Side-chain replacements in a minibinder designed against human Hikeshi

The target is human protein Hikeshi (HIKESHI).

Target sequence: MFGCLVAGRLVQTAAQQVAEDKFVFDLPDYESINHVVVFMLGTIPFPEGMGGSVYFSYPDSNGMPVWQLLGFVTNGKPSAIFKISGLKSGEGSQHPFGAMNIVRTPSVAQIGISVELLDSMAQQTPVGNAAVSSVDSFTQFTQKMLDNFYNFASSFAVSQAQMTPSPSEMFIPANVVLKWYENFQRRLAQNPLFW

Starting binder sequence: SDRERLILAAKWAAILLRKALRLARQGNTEEAKELIEKAILYLRRIEKLATTPEEEEIVEQAIEAAQEALQLLEQGKPDEVEEILQEAIELLEELIQ

Predicted starting complex, target first:
Amino acid sequence: MFGCLVAGRLVQTAAQQVAEDKFVFDLPDYESINHVVVFMLGTIPFPEGMGGSVYFSYPDSNGMPVWQLLGFVTNGKPSAIFKISGLKSGEGSQHPFGAMNIVRTPSVAQIGISVELLDSMAQQTPVGNAAVSSVDSFTQFTQKMLDNFYNFASSFAVSQAQMTPSPSEMFIPANVVLKWYENFQRRLAQNPLFW
Amino acid sequence: SDRERLILAAKWAAILLRKALRLARQGNTEEAKELIEKAILYLRRIEKLATTPEEEEIVEQAIEAAQEALQLLEQGKPDEVEEILQEAIELLEELIQ
């Protein structure tokens, strides 16, 4: 349903469902993380008039979770990049996750996604420092994200001698993935803002 | 694939029906009806994606349960809605597996 990506790490696609409308990803060694990408999996949208509020949670000095609203994902914005490097000692936000994650390892944070009405989301204010901070930081994050995508996609590559054909499976030649990676790297180096 | 799309649609429908059940318990009947109507849109998508007689029967029963829940809410009988919505949710969980 949802995905969570940190540059230089494998993408997470198996969120823990902690309530009917609430999902969580664990972020081990969160102190080394500066940005996180949250996105929707597949082509099936949110229900009309609904979207996802995205929260960051880290353990305080007592091991108690502190939750902070990062922002939103919607059908109109199905992926978002959030900066978390400045949030690891901030004050908590009002949040819907209750005491679901009472005990944590000090180095593990969480990304929480709550499925909500757009009208309710419009009344929420994200923490002010969640935006991407600079072109250099964005370029470094984008490069790490591309490396992660390449490693992820190439983990599905098979040689012809190792293929086990299935009517429901498709295969991507490793050259296509590498070609895409090299082209995107070149464009990013020429213009970090080529969007 | 059609199977992956069916599972995603079933997951969304289940979220909507569980939220509708909570709203019905709180007496928020009009909001509960809106969520059930949205869930039926996903159930009809499942109906188009179903490829086995078992999948077709499950989604047909889930649609009938959701439609009956709407009728009960319109009649001002929110207490009777819980068992019907729970049945629909259990049918959707069977599709997800």
């Amino acid at each position: 349903m949802f995905g969570c990506l940190v540059a230089g790490r494998l993408v997470q696609t198996a969120a823990q469902q902690v309530a009917e409308d609430k999902f969580v990803f664990d972020l081990p060694d969160y102190e080394s993380i500066n940005h996180v990408v949250v996105f929707m999996l597949g082509t099936i949208p949110f229900p009309e008039g609904m979207g996802g509020s995205v929260y960051f949670s880290y353990p305080d000095s007592n091991g108690m979770p502190v939750w902070q609203l990062l922002g939103f994902v919607t059908n109109g914005k199905p992926s978002a990049i959030f900066k978390i490097s400045g949030l690891k000692s901030g004050e908590g936000s009002q949040h819907p996750f209750g005491a679901m994650n009472i005990v944590r390892t000090p180095s593990v944070a969480q990304i929480g996604i709550s499925v909500e009405l757009l009208d309710s989301m419009a009344q929420q204010t994200p923490v002010g420092n969640a935006a991407v901070s600079s072109v250099d930081s964005f370029t470094q994050f984008t490069q790490k994200m591309l490396d992660n995508f390449y490693n992820f996609a190439s983990s599905f590559a098979v040689s012809q001698a190792q293929m086990t054909p299935s009517p429901s499976e498709m295969f991507i030649p490793a050259n296509v993935v590498l070609k895409w990676y090299e082209n995107f790297q070149r464009r990013l180096a020429q213009n970090p803002l080529f969007w | 694939s059609d199977r992956e799309r069916l599972i995603l649609a079933a997951k969304w429908a289940a979220i909507l029906l569980r939220k509708a059940l909570r709203l019905a318990r709180q007496g928020n009947t009009e909001e509960a009806k809106e969520l059930i109507e949205k869930a039926i849109l996903y159930l009809r998508r499942i109906e188009k994606l179903a490829t086995t007689p078992e999948e077709e029967e499950i989604v047909e029963q889930a649609i009938e349960a959701a439609q009956e829940a709407l009728q009960l809410l319109e009649q001002g009988k929110p207490d009777e809605v819980e068992e019907i919505l729970q049945e629909a949710i259990e049918l959707l969980e069977e599709l997800i597996q």

All structures and binding outcomes described here are computed predictions, not experimental measurements.

In the first trial, should the binder replacements Trp12 to Phe and Lys38 to His be adopted, the target is predicted to be held more weakly. In the starting design, Trp12 on helix 1 lies against target Met1, Ile44, Pro45, Phe46, Pro47 and Val115, and hydrogen-bonds to the Pro45 backbone. Lys38 on helix 2 bonds to the backbone of target Glu48. The variant cannot be placed reliably on the target. Phe lacks the indole NH and His has less reach than Lys, so either could be responsible. The starting design remains the current lead.

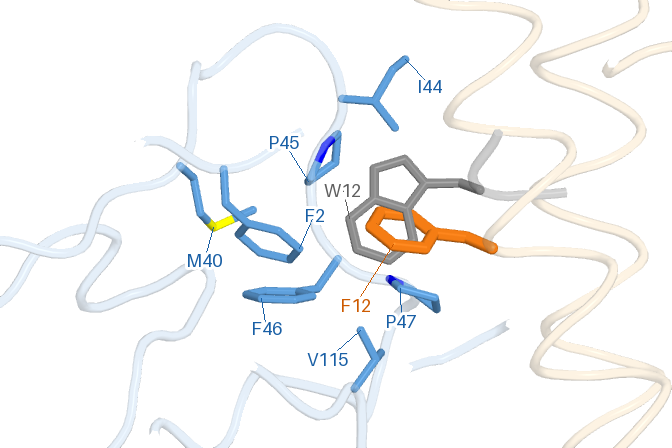
Binder Trp12 to Phe, with the old side chain in gray, the new one in orange, and target residues including Met40, Pro45, Phe46 and Pro47 in blue. Dashes in these pictures mark polar contacts in a single prediction; the text goes by what most predictions agree on, which may be fewer bonds.

The second trial changes Ala9 to Leu and Gln26 to Leu, both on helix 1, and the predicted effect on binding is an improvement. Ala9 only grazes target Ile44, whereas the longer Leu rests against it. Binder Trp12 also gains target Met40, and Ile15 exchanges target Met1 for Met50 and Val115, although Arg18 and Arg22 lose contact with target Glu20. Position 26 makes no lasting contact in either form, so added hydrophobic contact at position 9 is the likelier cause. Both replacements enter the current lead.

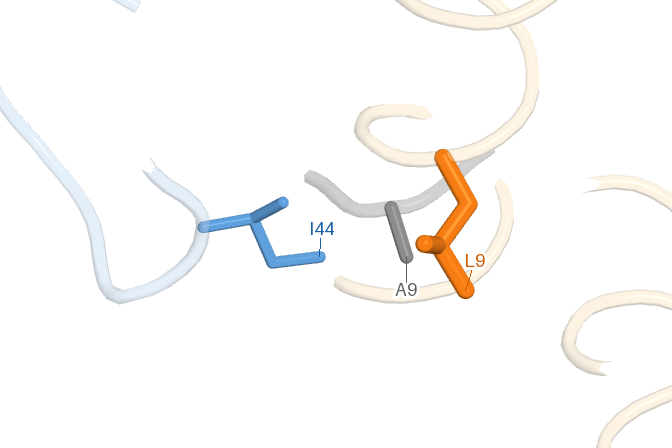
Binder Ala9 to Leu, shown with target Ile44.

For the third trial, Leu8 to Phe with Leu26 to Gln, the computed binding outlook is strongly negative. Leu8 on helix 1 contacts target Met1 and Ile44, while Leu26 is unengaged. No dependable bound arrangement emerges for the variant, possibly because a rigid aromatic ring fits poorly beside those two target residues. Neither replacement is kept.

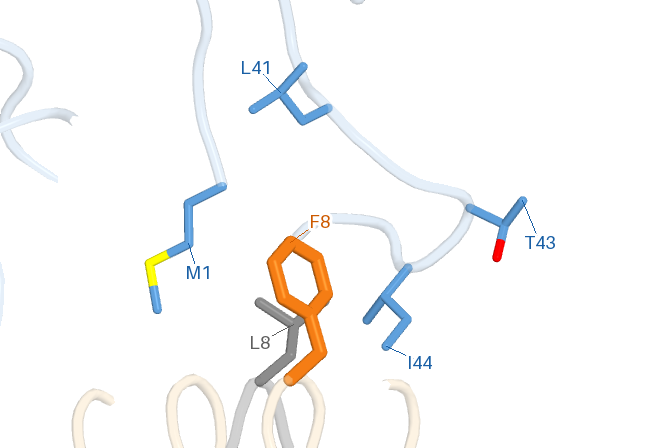
Binder Leu8 to Phe, shown with target Met1, Leu41, Thr43 and Ile44.

In the fourth trial, Leu8 to Thr with Leu26 to Gln makes predicted binding stronger. Thr8 keeps target Ile44 but gives up Met1, and position 26 still has no partner. Binder Arg5 regains target Ile44 and Lys11 forms a hydrogen bond to target Gln17, while Trp12 loses its contact and backbone bond with Ile44. A compact, beta-branched residue may let helix 1 settle differently, though the two replacements are not separated. This variant becomes the current lead.

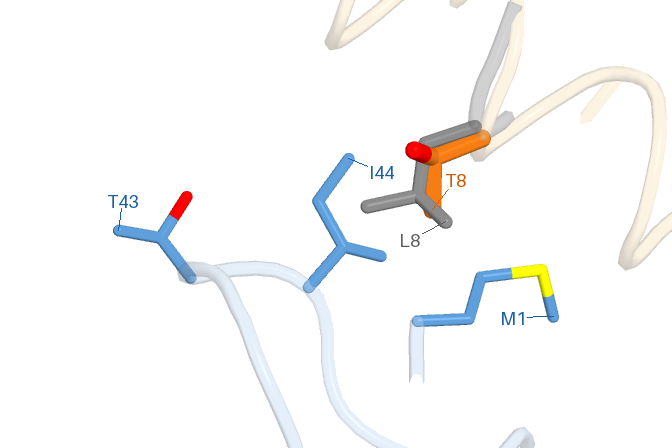
Binder Leu8 to Thr, shown with target Met1, Thr43 and Ile44.

Should the fifth trial's Thr8 to Leu and Ile15 to Phe be adopted, the target is expected to be held far more weakly. In the current lead, Thr8 touches target Ile44, and Ile15 on helix 1 sits among target Glu20, Asp21, Met50 and Val115. The variant's position on the target is uncertain, so its contacts cannot be read. The space around position 15 may be too confined for a phenyl ring, although Leu8 could contribute. Both are discarded.

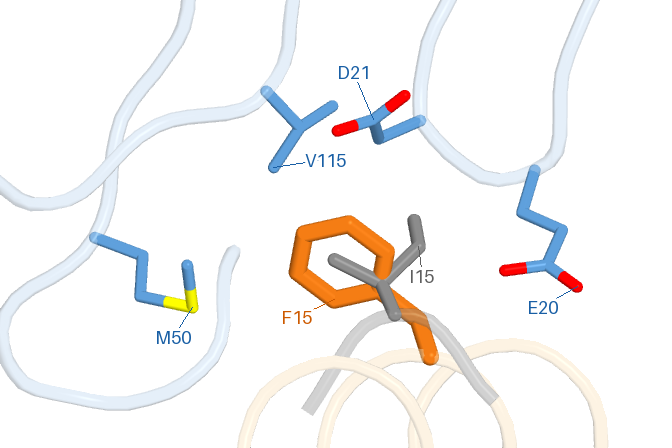
Binder Ile15 to Phe, shown with target Glu20, Asp21, Met50 and Val115.

The sixth trial pairs Thr8 to Leu with Leu23 to Tyr, and the modelled effect on binding, judged against the current lead, is a large reduction. Position 8 still meets target Ile44, and position 23, late in helix 1, only brushes target Leu117 with either side chain. Elsewhere, binder Ile15 and Leu16 both lose target Met50, and Lys11 loses its bond to target Gln17. These losses may outweigh the renewed contacts of binder Trp12 with target Ile44 and of Ile15 with target Met1. Contacts at the replaced positions do not themselves explain the drop. The current lead stands.

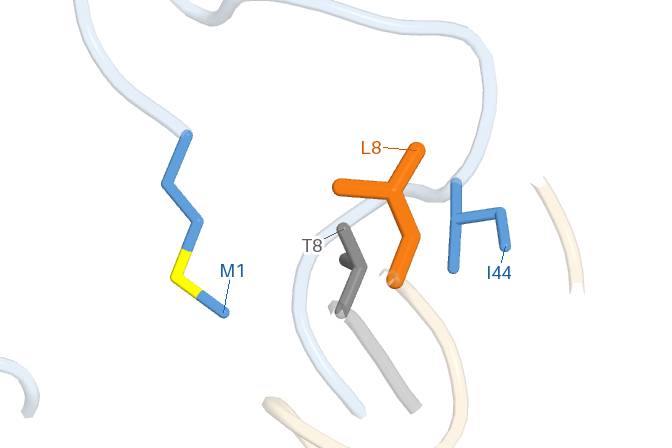
Binder Thr8 to Leu, shown with target Met1 and Ile44.

For the seventh trial, Thr8 to Leu with Leu16 to Met, the predicted binding outlook is slightly negative. Leu8 reaches target Met1 as well as Ile44. Leu16 on helix 1 spans target Pro47 and Met50, but the more flexible Met retains only Pro47. Binder Ile15 also loses Met50, and target Ile44 trades binder Arg5 for Trp12. Poorer coverage of Met50 may account for the dip, and the pair is not kept. The mild result also suggests that Leu8 alone does not explain the large losses in the preceding two trials.

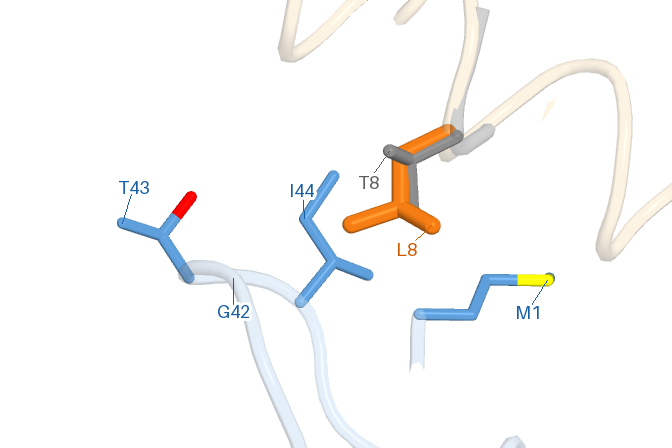
Binder Thr8 to Leu, shown with target Met1, Gly42, Thr43 and Ile44.

In the eighth trial, Thr8 to Leu with Ile15 to Leu makes computed binding much weaker. The contacts of Thr8 with target Ile44, and of Ile15 with target Glu20, Asp21, Met50 and Val115, give way to an unreliable placement. Leu has the same volume as Ile but branches farther from the backbone. Since Leu8 is largely tolerated in the seventh trial, side-chain shape at position 15 probably matters. The current lead is unchanged.

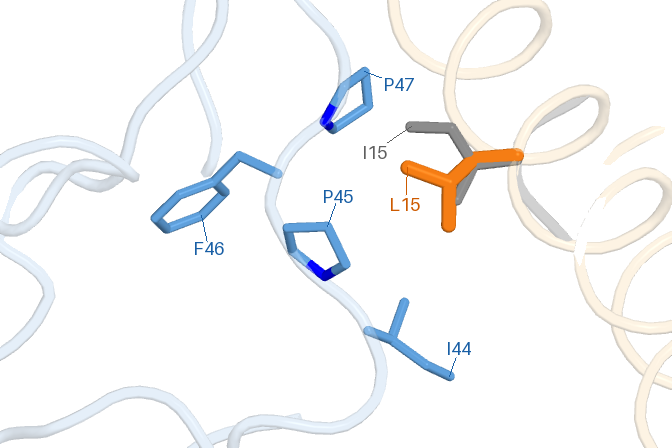
Binder Ile15 to Leu, with the old binder laid onto the new pose, shown with target Ile44, Pro45, Phe46 and Pro47.

The ninth trial combines Thr8 to Ile, Arg22 to Gln, Glu31 to Arg, Leu41 to Glu and Glu93 to Lys; should these be adopted, the target is predicted to be held far more tightly. Ile8 keeps the beta branch of Thr and contacts target Met1 as well as Ile44. On helix 1, Arg22 lies near the similarly charged target Lys22, whereas neutral Gln makes no lasting contact. On helix 2, the previously unengaged position 31 gains a salt bridge to target Asp119, while position 41 has no partner before or after. On helix 4, Glu93 sits near the acidic target Glu20, and Lys turns that likely repulsion into a salt bridge. Better charge matching plausibly contributes, but no single replacement can be credited. All five enter the current lead.

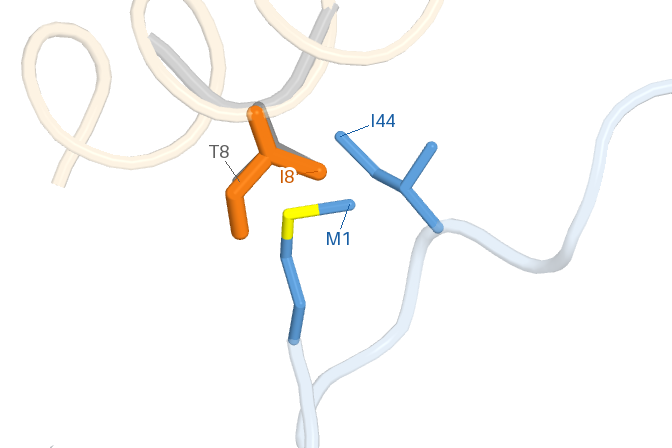
Binder Thr8 to Ile, shown with target Met1 and Ile44.

The tenth trial changes Gln22 to Glu, Gln26 to Arg and Ile96 to Tyr, and the expected effect on binding is roughly neutral. None of the old residues engages the target steadily. Glu22 brings negative charge near target Asp21, Arg26 stays free, and Tyr96 on helix 4 skims target Gln17 and Glu20. Binder Ser1 and Glu4 gain hydrogen bonds to target Ser168, while Ile8 loses target Met1. Small gains and losses may cancel, and nothing is carried forward.

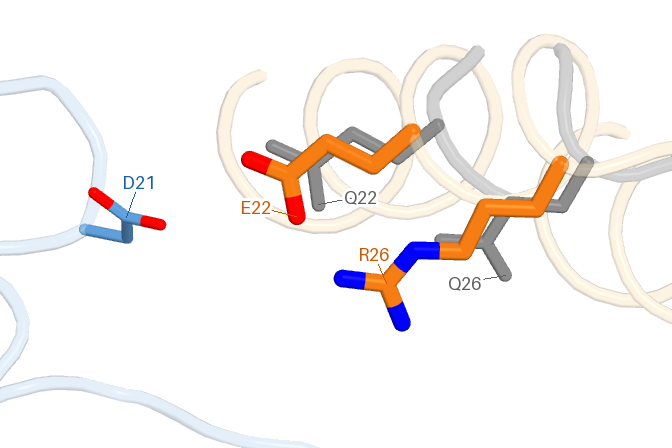
Binder Gln22 to Glu and Gln26 to Arg, shown with target Asp21.

For the eleventh trial, Glu34 to Tyr with Ile96 to Tyr, the modelled binding outlook is likely neutral. Position 34 on helix 2, previously without a partner, hydrogen-bonds to target Glu48, which also gains a salt bridge from binder Lys38. Tyr96 again makes only glancing contact with target Gln17 and Glu20, and binder Trp12 loses target Met40. The added polar contacts may do little more than replace interactions with water. The current lead is retained.

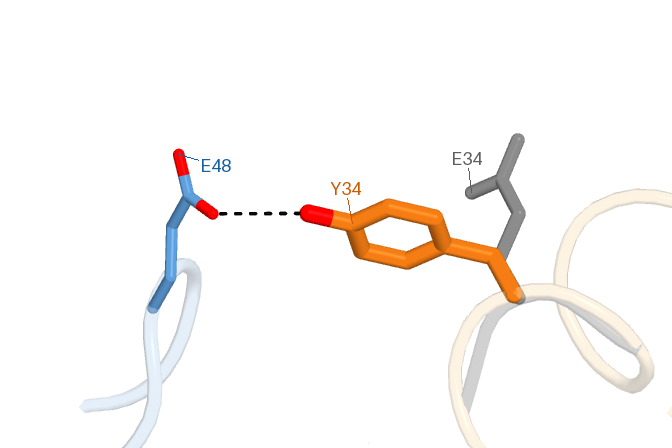
Binder Glu34 to Tyr, shown with target Glu48.

In the twelfth trial, Gln22 to Glu, Glu30 to Lys and Lys38 to Arg make predicted binding essentially no different. Arg38 preserves the bond to the backbone of target Glu48 and also leans against that residue, consistent with either long basic side chain serving here. Glu22 again approaches target Asp21, and position 30 on helix 2 remains unengaged. Target Ile44 exchanges binder Arg5 for Trp12, and Ile8 loses target Met1. The replacements are set aside.

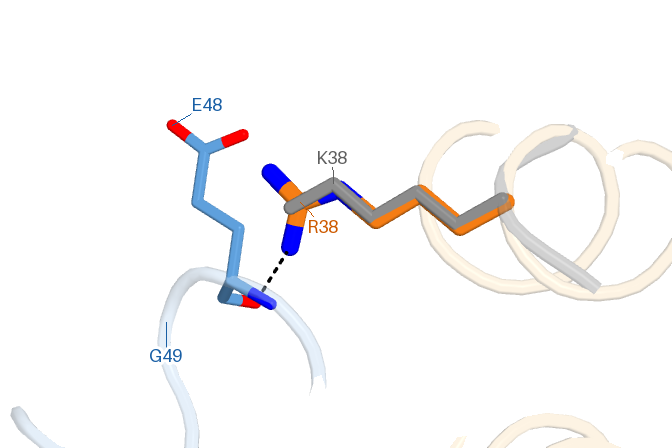
Binder Lys38 to Arg, shown with target Glu48 and Gly49.

Should the thirteenth trial's Arg5 to Ala, Leu23 to Phe and Glu34 to Arg be adopted, the target is expected to be held about equally tightly. Ala5 on helix 1 keeps little of the contact Arg makes with target Ile44, Phe23 lies against target Leu117 as Leu does, and position 34 stays free. Binder Lys38 gains a salt bridge to target Glu48, while Ile8, Lys11 and Leu35 lose target Met1, Gln17 and Leu117, respectively. Arg5 appears dispensable here, and a ring at position 23 tolerable. The current lead stands.

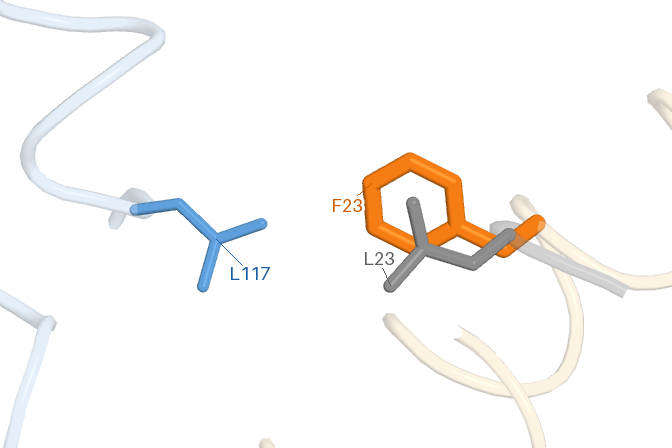
Binder Leu23 to Phe, shown with target Leu117.

The fourteenth trial changes only Gln26 to Arg, and the computed effect on binding is about neutral. Neither side chain holds a target contact. Binder Lys19 gains a salt bridge to target Glu116 but nears target Lys22, binder Lys38 pairs with target Glu48, and Ile8 loses target Met1. Position 26 seems to matter little, and Gln is kept.

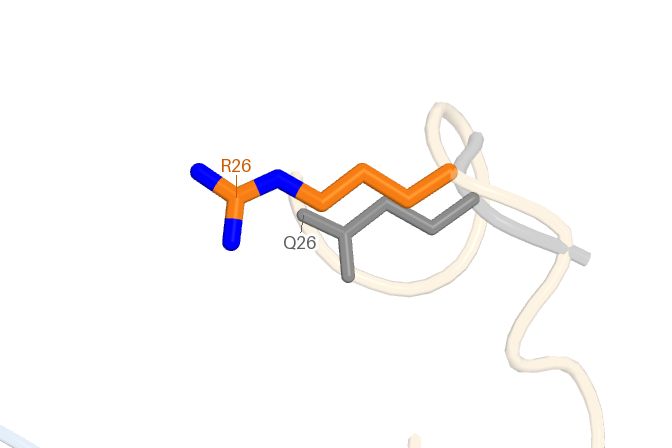
Binder Gln26 to Arg, with no target residue close enough to be drawn.

The best design overall comes from the ninth trial and is predicted to bind far better than the start, with a confidently modelled interface. Its net replacements are Leu8 to Ile, Ala9 to Leu, Arg22 to Gln, Glu31 to Arg, Leu41 to Glu and Glu93 to Lys.

Final binder sequence: SDRERLIILAKWAAILLRKALQLARQGNTERAKELIEKAIEYLRRIEKLATTPEEEEIVEQAIEAAQEALQLLEQGKPDEVEEILQEAIELLKELIQ

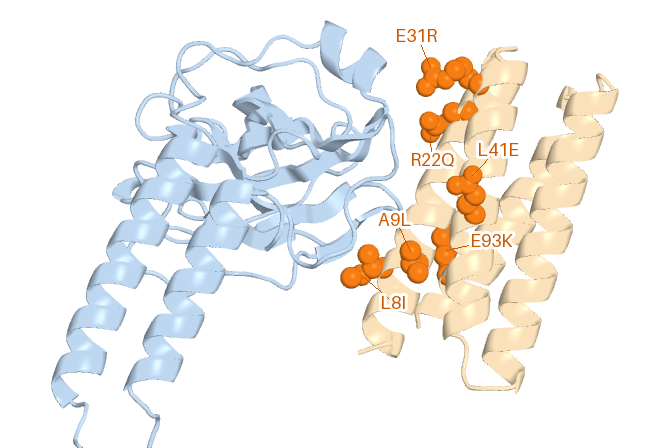
The whole final complex, with the target in pale blue, the binder in pale orange, and side chains that differ from the start as orange spheres.

The predictions favor a closely fitted hydrophobic face on binder helix 1. It comprises Trp12 against target Pro45 to Pro47, with a bond to the backbone; Ile15 and Leu16 over target Met50; and Leu9 with a beta-branched Ile or Thr at position 8 beside target Ile44. Around this core they favor basic side chains facing acidic residues: binder Arg18 and Lys93 at target Glu20, Lys19 at target Asp21, Arg31 at target Asp119, and Lys or Arg at position 38 reaching the target Glu48 backbone. Neutral Gln appears to suit position 22, which has both target charges nearby, though Glu is tolerated.

The predictions disfavor designs carrying Phe8, Phe or Leu at position 15, Phe12 with His38, or Tyr23 with Leu8, although each is seen only in a combined replacement. Changes tried at binder positions 26, 30, 34 and 96 offer no clear predicted gain of their own.